Biochemist: The target is a SmpA/OmlA family protein from Pseudomonadota: MRIEPFFAAVLLSACGAAENLQQATTMDMIERQVRMPKEALALTRYSRFYTAAKSGEVIGTYVASAHNDLPVGQRRWVKDIYHLPAIDDGGCFIVNVIFDPKTNRVTQAFCNGVA

The starting binder is a nanobody, numbered sequentially rather than by an antibody scheme: QVQLVESGGGSVQAGGSLRLSCAASGNLSSVRSMGWFRQAPGKEREGVAALRIRSGSTYYADSVKGRFTVSLDNAKNTVYLQMNSLKPEDTALYYCAASFFTNKEVLLQKPFIFYWGQGTQVTVSA

Backbone model:
């Protein structure tokens, strides 16, 4: 007898928690070295979104609230830059991070502008 | 996927004017700023002008302030660069650029650009 489709669906749901090891390693490297801007909250006060840009850099966008069903203090690797939070302003309620995987360095961390 | 197509380059005498156009197409939901970079032979690509799409705020390199104007036609998803009082040192390949970022500190900096056009040549003769 085959495993029921329900078990396969459960396995797929569990694989949702098994993010790509490279993605997890990259996010860990970023979060260990990032220096939050002076006016920003501590890292853990942000819901934190990451993706790889087409050019190869990893982009982080941190929101000082729950966002897209991601609670404060949690992180998520999203499919592409179109799935990063698209917030134009908000100052340090939004923090942007750029990581260069060729050097394994965070090269930028900065707040959004204000209106 | 975002596509940027430049047009309007050419040759002109010093003191003349040119208007560059950049038509943007594809999924523009992540594009929040657009602008222009240029690269002269043997030099690094440098930011020239940029604008924030939502607010319309504009930013310029010091070397072009007062001579160049960047603008946007939202209906056509087209950004323009009006170049007046052209100088031989403005000779370069001009690239349209698009970014996710809106902070003025980064709009004219190459590492923060996600999409590039192919470039259009501007040649200013003495």
């Amino acid at each position: 007898m085959r495993i029921e489709p329900f078990f396969a669906a459960v396995l797929l749901s569990a694989c949702g928690a098994a993010e790509n090891l490279q993605q997890a390693t990259t996010m860990d490297m970023i979060e260990r070295q990032v220096r939050m801007p002076k006016e920003a909250l501590a890292l853990t006060r942000y819901s934190r979104f990451y993706t790889a840009a087409k050019s190869g850099e990893v982009i982080g966008t941190y929101v000082a609230s729950a966002h897209n069903d991601l609670p404060v203090g949690q992180r998520r690797w999203v499919k592409d830059i179109y799935h990063l939070p698209a917030i134009d302003d908000g100052g340090c309620f939004i923090v942007n991070v750029i990581f260069d995987p060729k050097t394994n360095r965070v090269t930028q961390a900065f707040c959004n502008g204000v209106a | 996927q975002v596509q940027l197509v430049e047009s309007g380059g050419g040759s002109v005498q010093a003191g003349g004017s040119l208007r560059l156009s950049c038509a943007a197409s594809g999924n523009l939901s992540s594009v929040r700023s657009m602008g222009w970079f240029r690269q002269a032979p043997g030099k690094e690509r440098e930011g020239v002008a940029a604008l924030r799409i939502r607010s319309g705020s504009t930013y310029y390199a010091d070397s072009v302030k007062g001579r160049f104007t960047v603008s946007l036609d939202n209906a056509k998803n087209t950004v323009y660069l009006q170049m007046n009082s052209l100088k031989p040192e403005d000779t370069a390949l001009y690239y349209c650029a698009a970014s996710f970022f809106t902070n003025k500190e980064v709009l004219l900096q190459k590492p923060f650009i996600f999409y590039w056009g192919q470039g259009t040549q501007v040649t200013v003769s003495a």

Where does it sit?

Structural biologist: Across target strands carrying hydrophobic I59, I98 and F110, a helical patch at I81 and Y82, and a loop with acidic D88 and D89. None of these binders has been made or tested; structures and outcomes alike are predictions.

Biochemist: Take P111E+F112T in the binder's CDR3. P111 grazes target E57, while F112 lies against I98, Q108 and F110. Is predicted binding worse or better?

Structural biologist: Better, and both mutations are kept. E111 and T112 each only brush target I98 and Q108. A bulky ring may be unnecessary here, but the contacts don't explain the gain, and neither mutation can take sole credit.

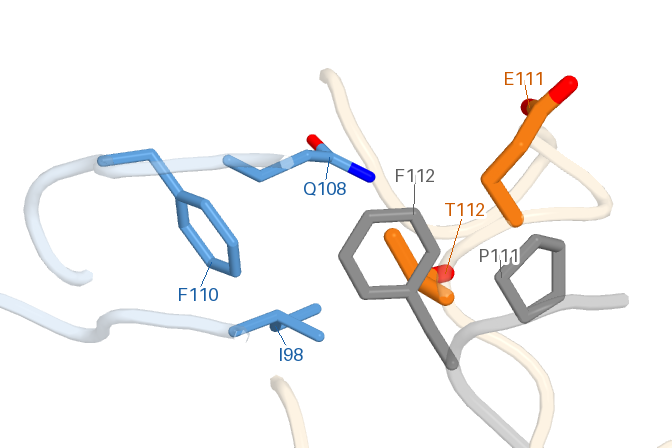
P111E+F112T beside target I98, Q108 and F110, with old side chains gray, new ones orange and target residues blue. Each close-up shows one of several predicted models, with close polar atoms joined by dashes; the text goes by what most predictions agree on, which may be fewer bonds.

Biochemist: Binder F101, in CDR3, rests on target I59, N96, I98 and F110. What is the predicted consequence of F101V?

Structural biologist: Decline, and a large one. The variant has no reliable pose. Valine is probably too short to span that strand surface.

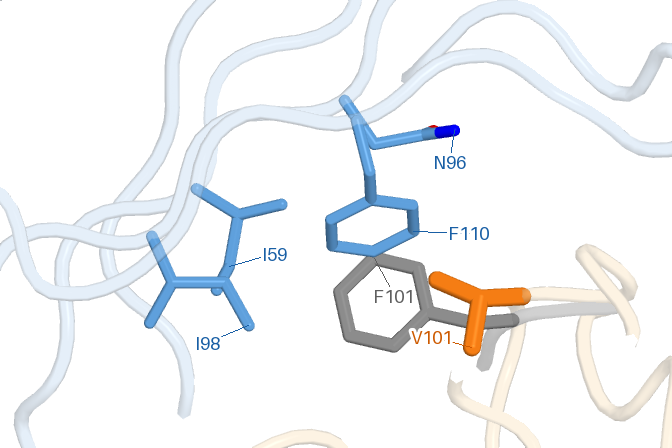
F101V with target I59, N96, I98 and F110.

Biochemist: F101L puts leucine in place of the same ring. Is it expected to be beneficial, detrimental or neutral?

Structural biologist: Strongly detrimental, again without a convincing pose, so F101 stays. Hydrophobicity alone seems insufficient; the patch probably needs a broad aromatic face.

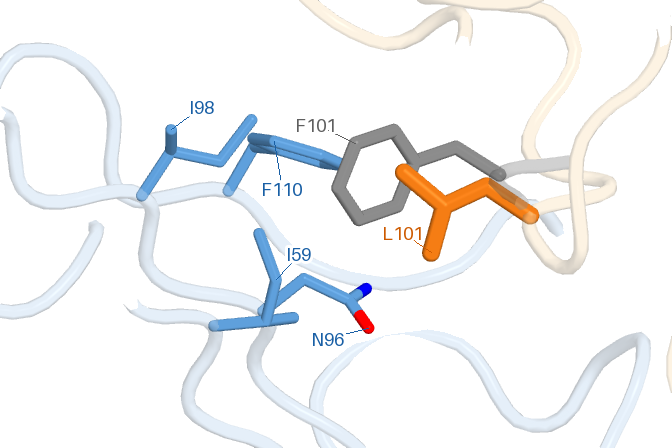
F101L with target I59, N96, I98 and F110.

Biochemist: In CDR1, S30 touches target I81 and Y82. With S30R, is computed binding increased, decreased or unchanged?

Structural biologist: Increased, so it carries forward. R30 lies along target Y82 and A86 and hydrogen-bonds to the L84 backbone; its longer reach probably helps. Elsewhere, binder T112 settles against the strands, while R32 loses target P85 and A86, and F101 loses I59.

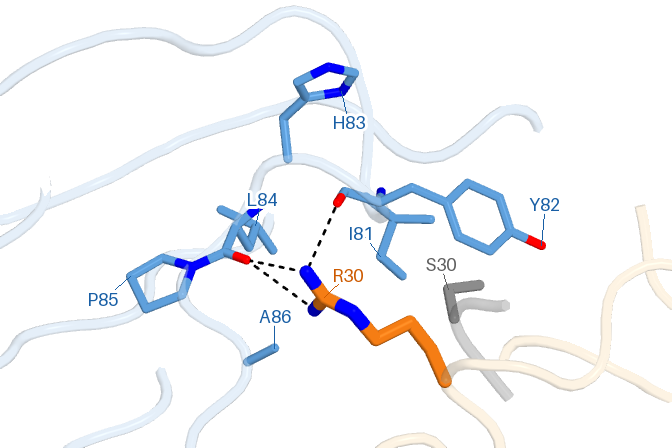
S30R with target residues I81 through A86.

Biochemist: Binder N27, in CDR1, contacts target Y82 and makes a backbone hydrogen bond to it. T112 now meets target I98, Q108 and F110. Is N27R+T112I predicted to bind less or more avidly than the best design so far?

Structural biologist: Less avidly, so it is dropped. R27 preserves the Y82 contacts and binder F100 gains one, but I112 retains only target F110. Losing I98 and Q108 may be the cost, though R27 could contribute.

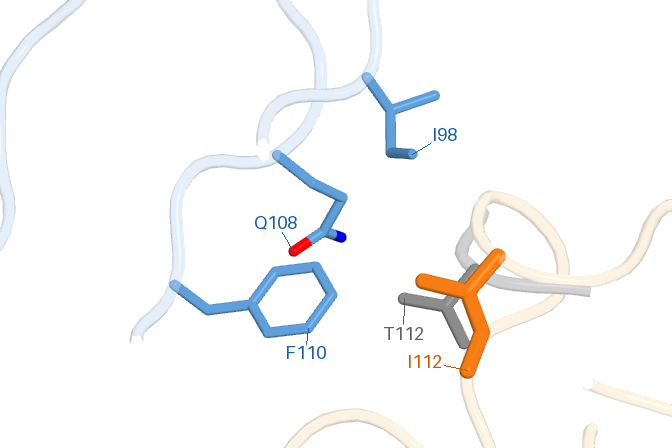
T112I with target I98, Q108 and F110.

Biochemist: Could R30I, replacing the arginine that reaches target Y82, L84 and A86, give a tighter hold?

Structural biologist: No, the modelled hold stays similar, and R30 remains. I30 covers target I81 and Y82, and binder F101 regains I59. Nonpolar packing may offset the lost hydrogen bond.

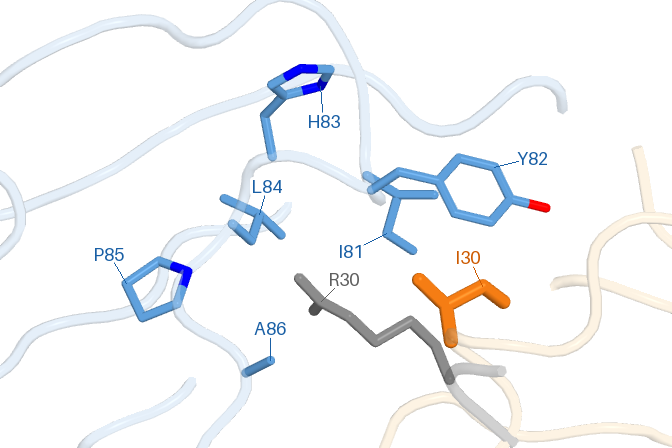
R30I with target residues I81 through A86.

Biochemist: R54, in CDR2, now only skims target D88. Does R54K make predicted binding worse or better?

Structural biologist: Neither; it is about unchanged, and R54 stays. Lysine finds no lasting target contact, suggesting that this position contributes little by now.

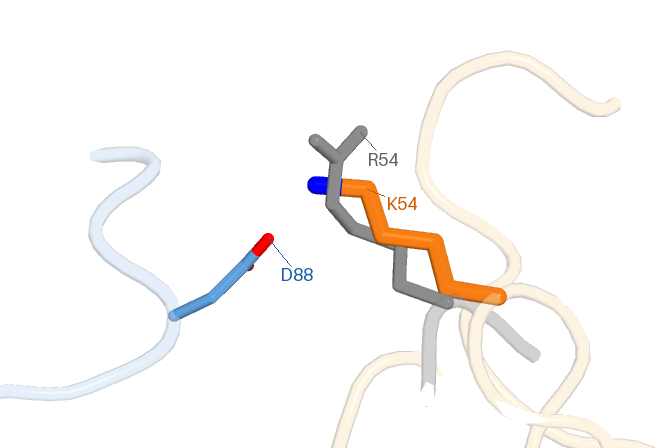
R54K with target D88.

Biochemist: T102, in CDR3, lightly touches target D88, D89, N112 and G113. What verdict describes the computed effect of T102R?

Structural biologist: Improvement, and it is kept. R102 forms a salt bridge with target D89 and a hydrogen bond to the D88 backbone. A long, positive side chain plausibly complements this acidic loop. Binder F100 also picks up target Y82, and E111 picks up T107.

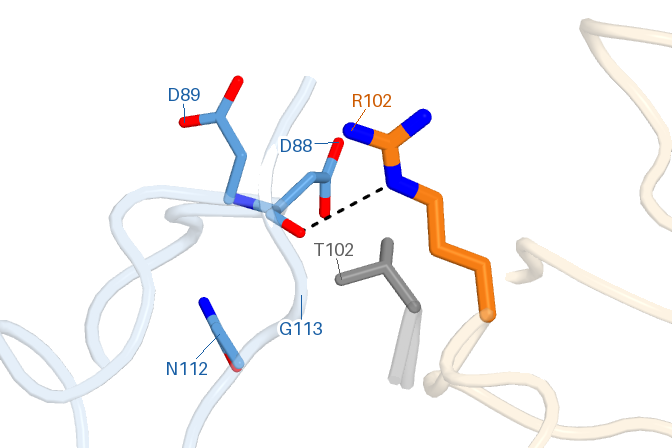
T102R with target D88, D89, N112 and G113.

Biochemist: Nearby, binder F100 leans on target I81 and Y82. Would you label F100I beneficial, detrimental or neutral?

Structural biologist: Beneficial in the prediction, so it joins the best design so far. I100 touches only I81, which binder R30 now also reaches. The smaller side chain may let the two binder loops share the helix more comfortably.

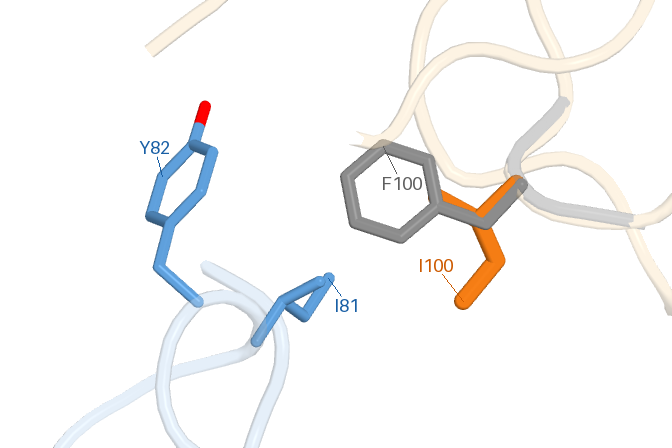
F100I with target I81 and Y82.

Biochemist: In CDR3, F101 covers target N96, I98 and F110, and Q109 hydrogen-bonds to target Q108. Does F101Y+Q109K leave predicted binding increased, decreased or unchanged?

Structural biologist: Increased, and both carry forward. Y101 keeps the same partners, consistent with an aromatic preference, while K109 hardly reaches Q108. These contacts don't explain the gain or show which mutation supplies it.

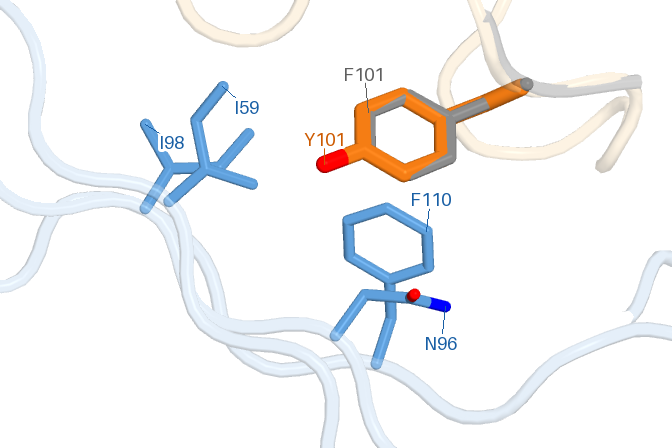
F101Y with target I59, N96, I98 and F110.

Biochemist: Y101K+V106M replaces that tyrosine and a CDR3 valine resting on target F110. Should we expect it to bind less or more avidly?

Structural biologist: Far less avidly, by prediction, and it is discarded. No dependable pose emerges. Putting a charge where the ring covered hydrophobic residues is a likely problem, although M106 may also matter.

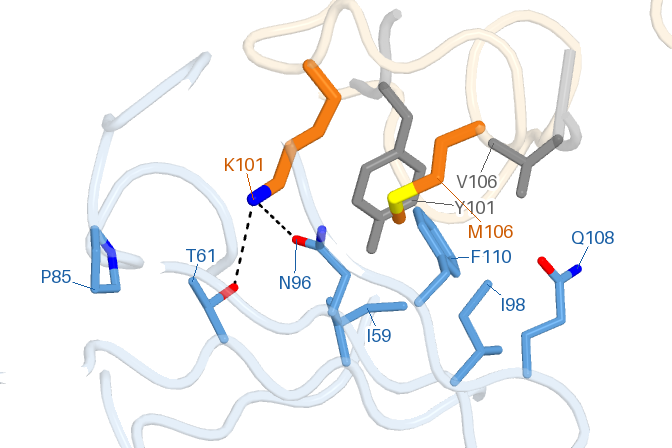
Y101K+V106M with target residues including N96, I98 and F110.

Biochemist: Binder R30 now hydrogen-bonds to the target backbone at I81, L84 and P85 and contacts I81, Y82 and A86. T112 sits against target I98 and Q108. Could R30Q+T112S tighten the hold?

Structural biologist: No, the predicted hold is much looser, so neither is kept. Q30 touches I81 and Y82 without those hydrogen bonds, and S112 just grazes I98. Binder N103 loses target N112, though I100 gains I59. Shortening both side chains may weaken two parts of the interface together.

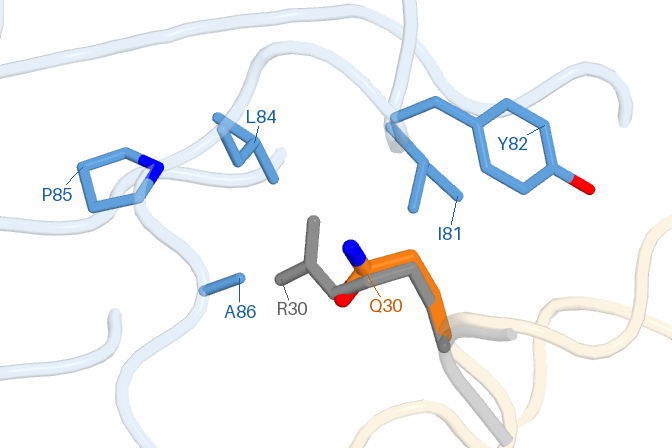
R30Q with target I81, Y82, L84, P85 and A86.

Biochemist: Binder R102 engages target D88 and D89, while F114, also in CDR3, lies over A53, E57, I59 and I98. Is modelled binding worse or better with R102T+F114H?

Structural biologist: Far worse, with no trustworthy pose, so both are dropped. The variant reverses a favorable mutation, and the more polar histidine may suit that largely nonpolar patch poorly. Its own share is unclear.

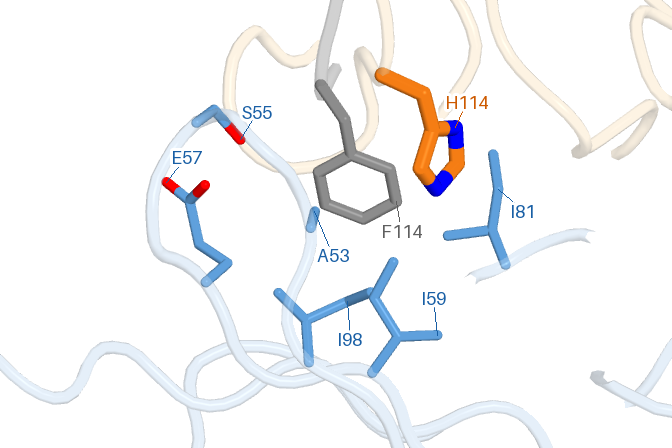
F114H with target A53, S55, E57, I59, I81 and I98.

Biochemist: R30L+Y101Q changes the binder's arginine at the target backbone and its ring over N96, I98 and F110. A verdict on the predicted consequence?

Structural biologist: Decline, a steep one. The variant cannot be placed reliably and is set aside. Since isoleucine was tolerated at 30 earlier, I suspect the lost ring, but the pair doesn't isolate it.

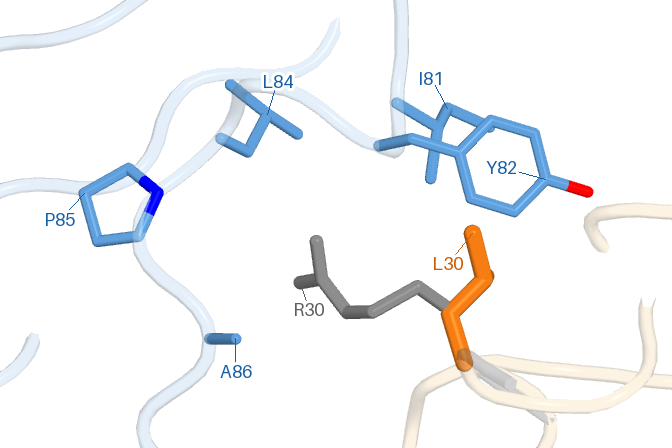
R30L, laid onto the earlier design's pose, with target I81, Y82, L84, P85 and A86.

Biochemist: Binder I100 contacts target I81, and V106 contacts F110. Which label fits the prediction for I100H+V106T: beneficial, detrimental or neutral?

Structural biologist: Highly detrimental, so I100 and V106 stay. Both new residues keep those partners, while contacts elsewhere shift both ways and offer no clear explanation. Polar groups against hydrophobic target residues may shed water without adequate compensation.

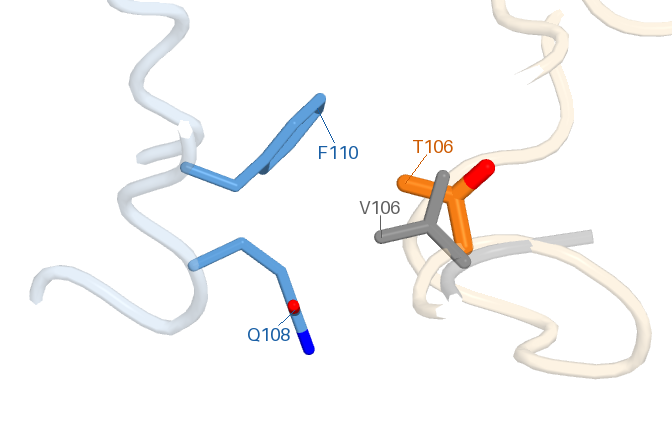
V106T with target Q108 and F110.

Biochemist: In CDR1, R30 spans the target's helix and adjoining loop, and R32 forms a salt bridge with target D88. Could R30W+R32Y give a tighter hold?

Structural biologist: No, a far looser one is predicted, without a settled pose, and the variant is dropped. Two bulky neutral rings probably forfeit the salt bridge and backbone hydrogen bonds, and may crowd the site.

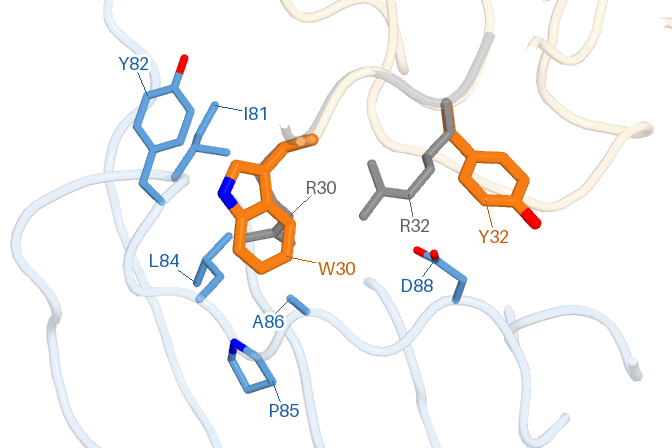
R30W+R32Y, laid onto the earlier design's pose, with target I81, Y82, L84, P85, A86 and D88.

Biochemist: Which design is best overall?

Structural biologist: The one carrying S30R+F100I+F101Y+T102R+Q109K+P111E+F112T. It has a confidently modelled interface and is predicted to bind far better than the start: QVQLVESGGGSVQAGGSLRLSCAASGNLSRVRSMGWFRQAPGKEREGVAALRIRSGSTYYADSVKGRFTVSLDNAKNTVYLQMNSLKPEDTALYYCAASIYRNKEVLLKKETIFYWGQGTQVTVSA

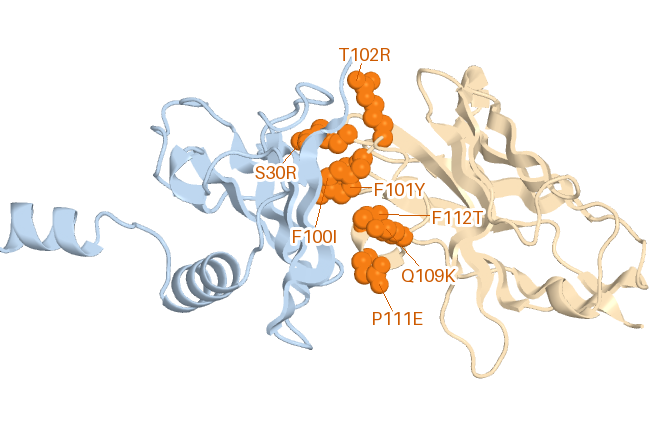
The whole final complex, target pale blue and binder pale orange, with side chains that differ from the start as orange spheres.

Biochemist: What does this target want from a binder?

Structural biologist: Over its strands, the predictions favor phenylalanine or tyrosine at binder position 101, covering target N96, I98 and F110. Nonpolar V106 and F114 and the modest-sized T112 appear to support it, though that evidence comes from paired mutations. At the helix, they favor isoleucine over phenylalanine at 100, and arginine at 30 reaching the target backbone, with isoleucine comparable in an earlier design. At the acidic loop, they favor arginine at 102, and probably at 32, facing target D89 and D88.

They argue most directly against removing the ring at 101. The paired variants also caution against making positions 100, 106 and 114 more polar, or stripping positive charge from the side facing the acidic loop.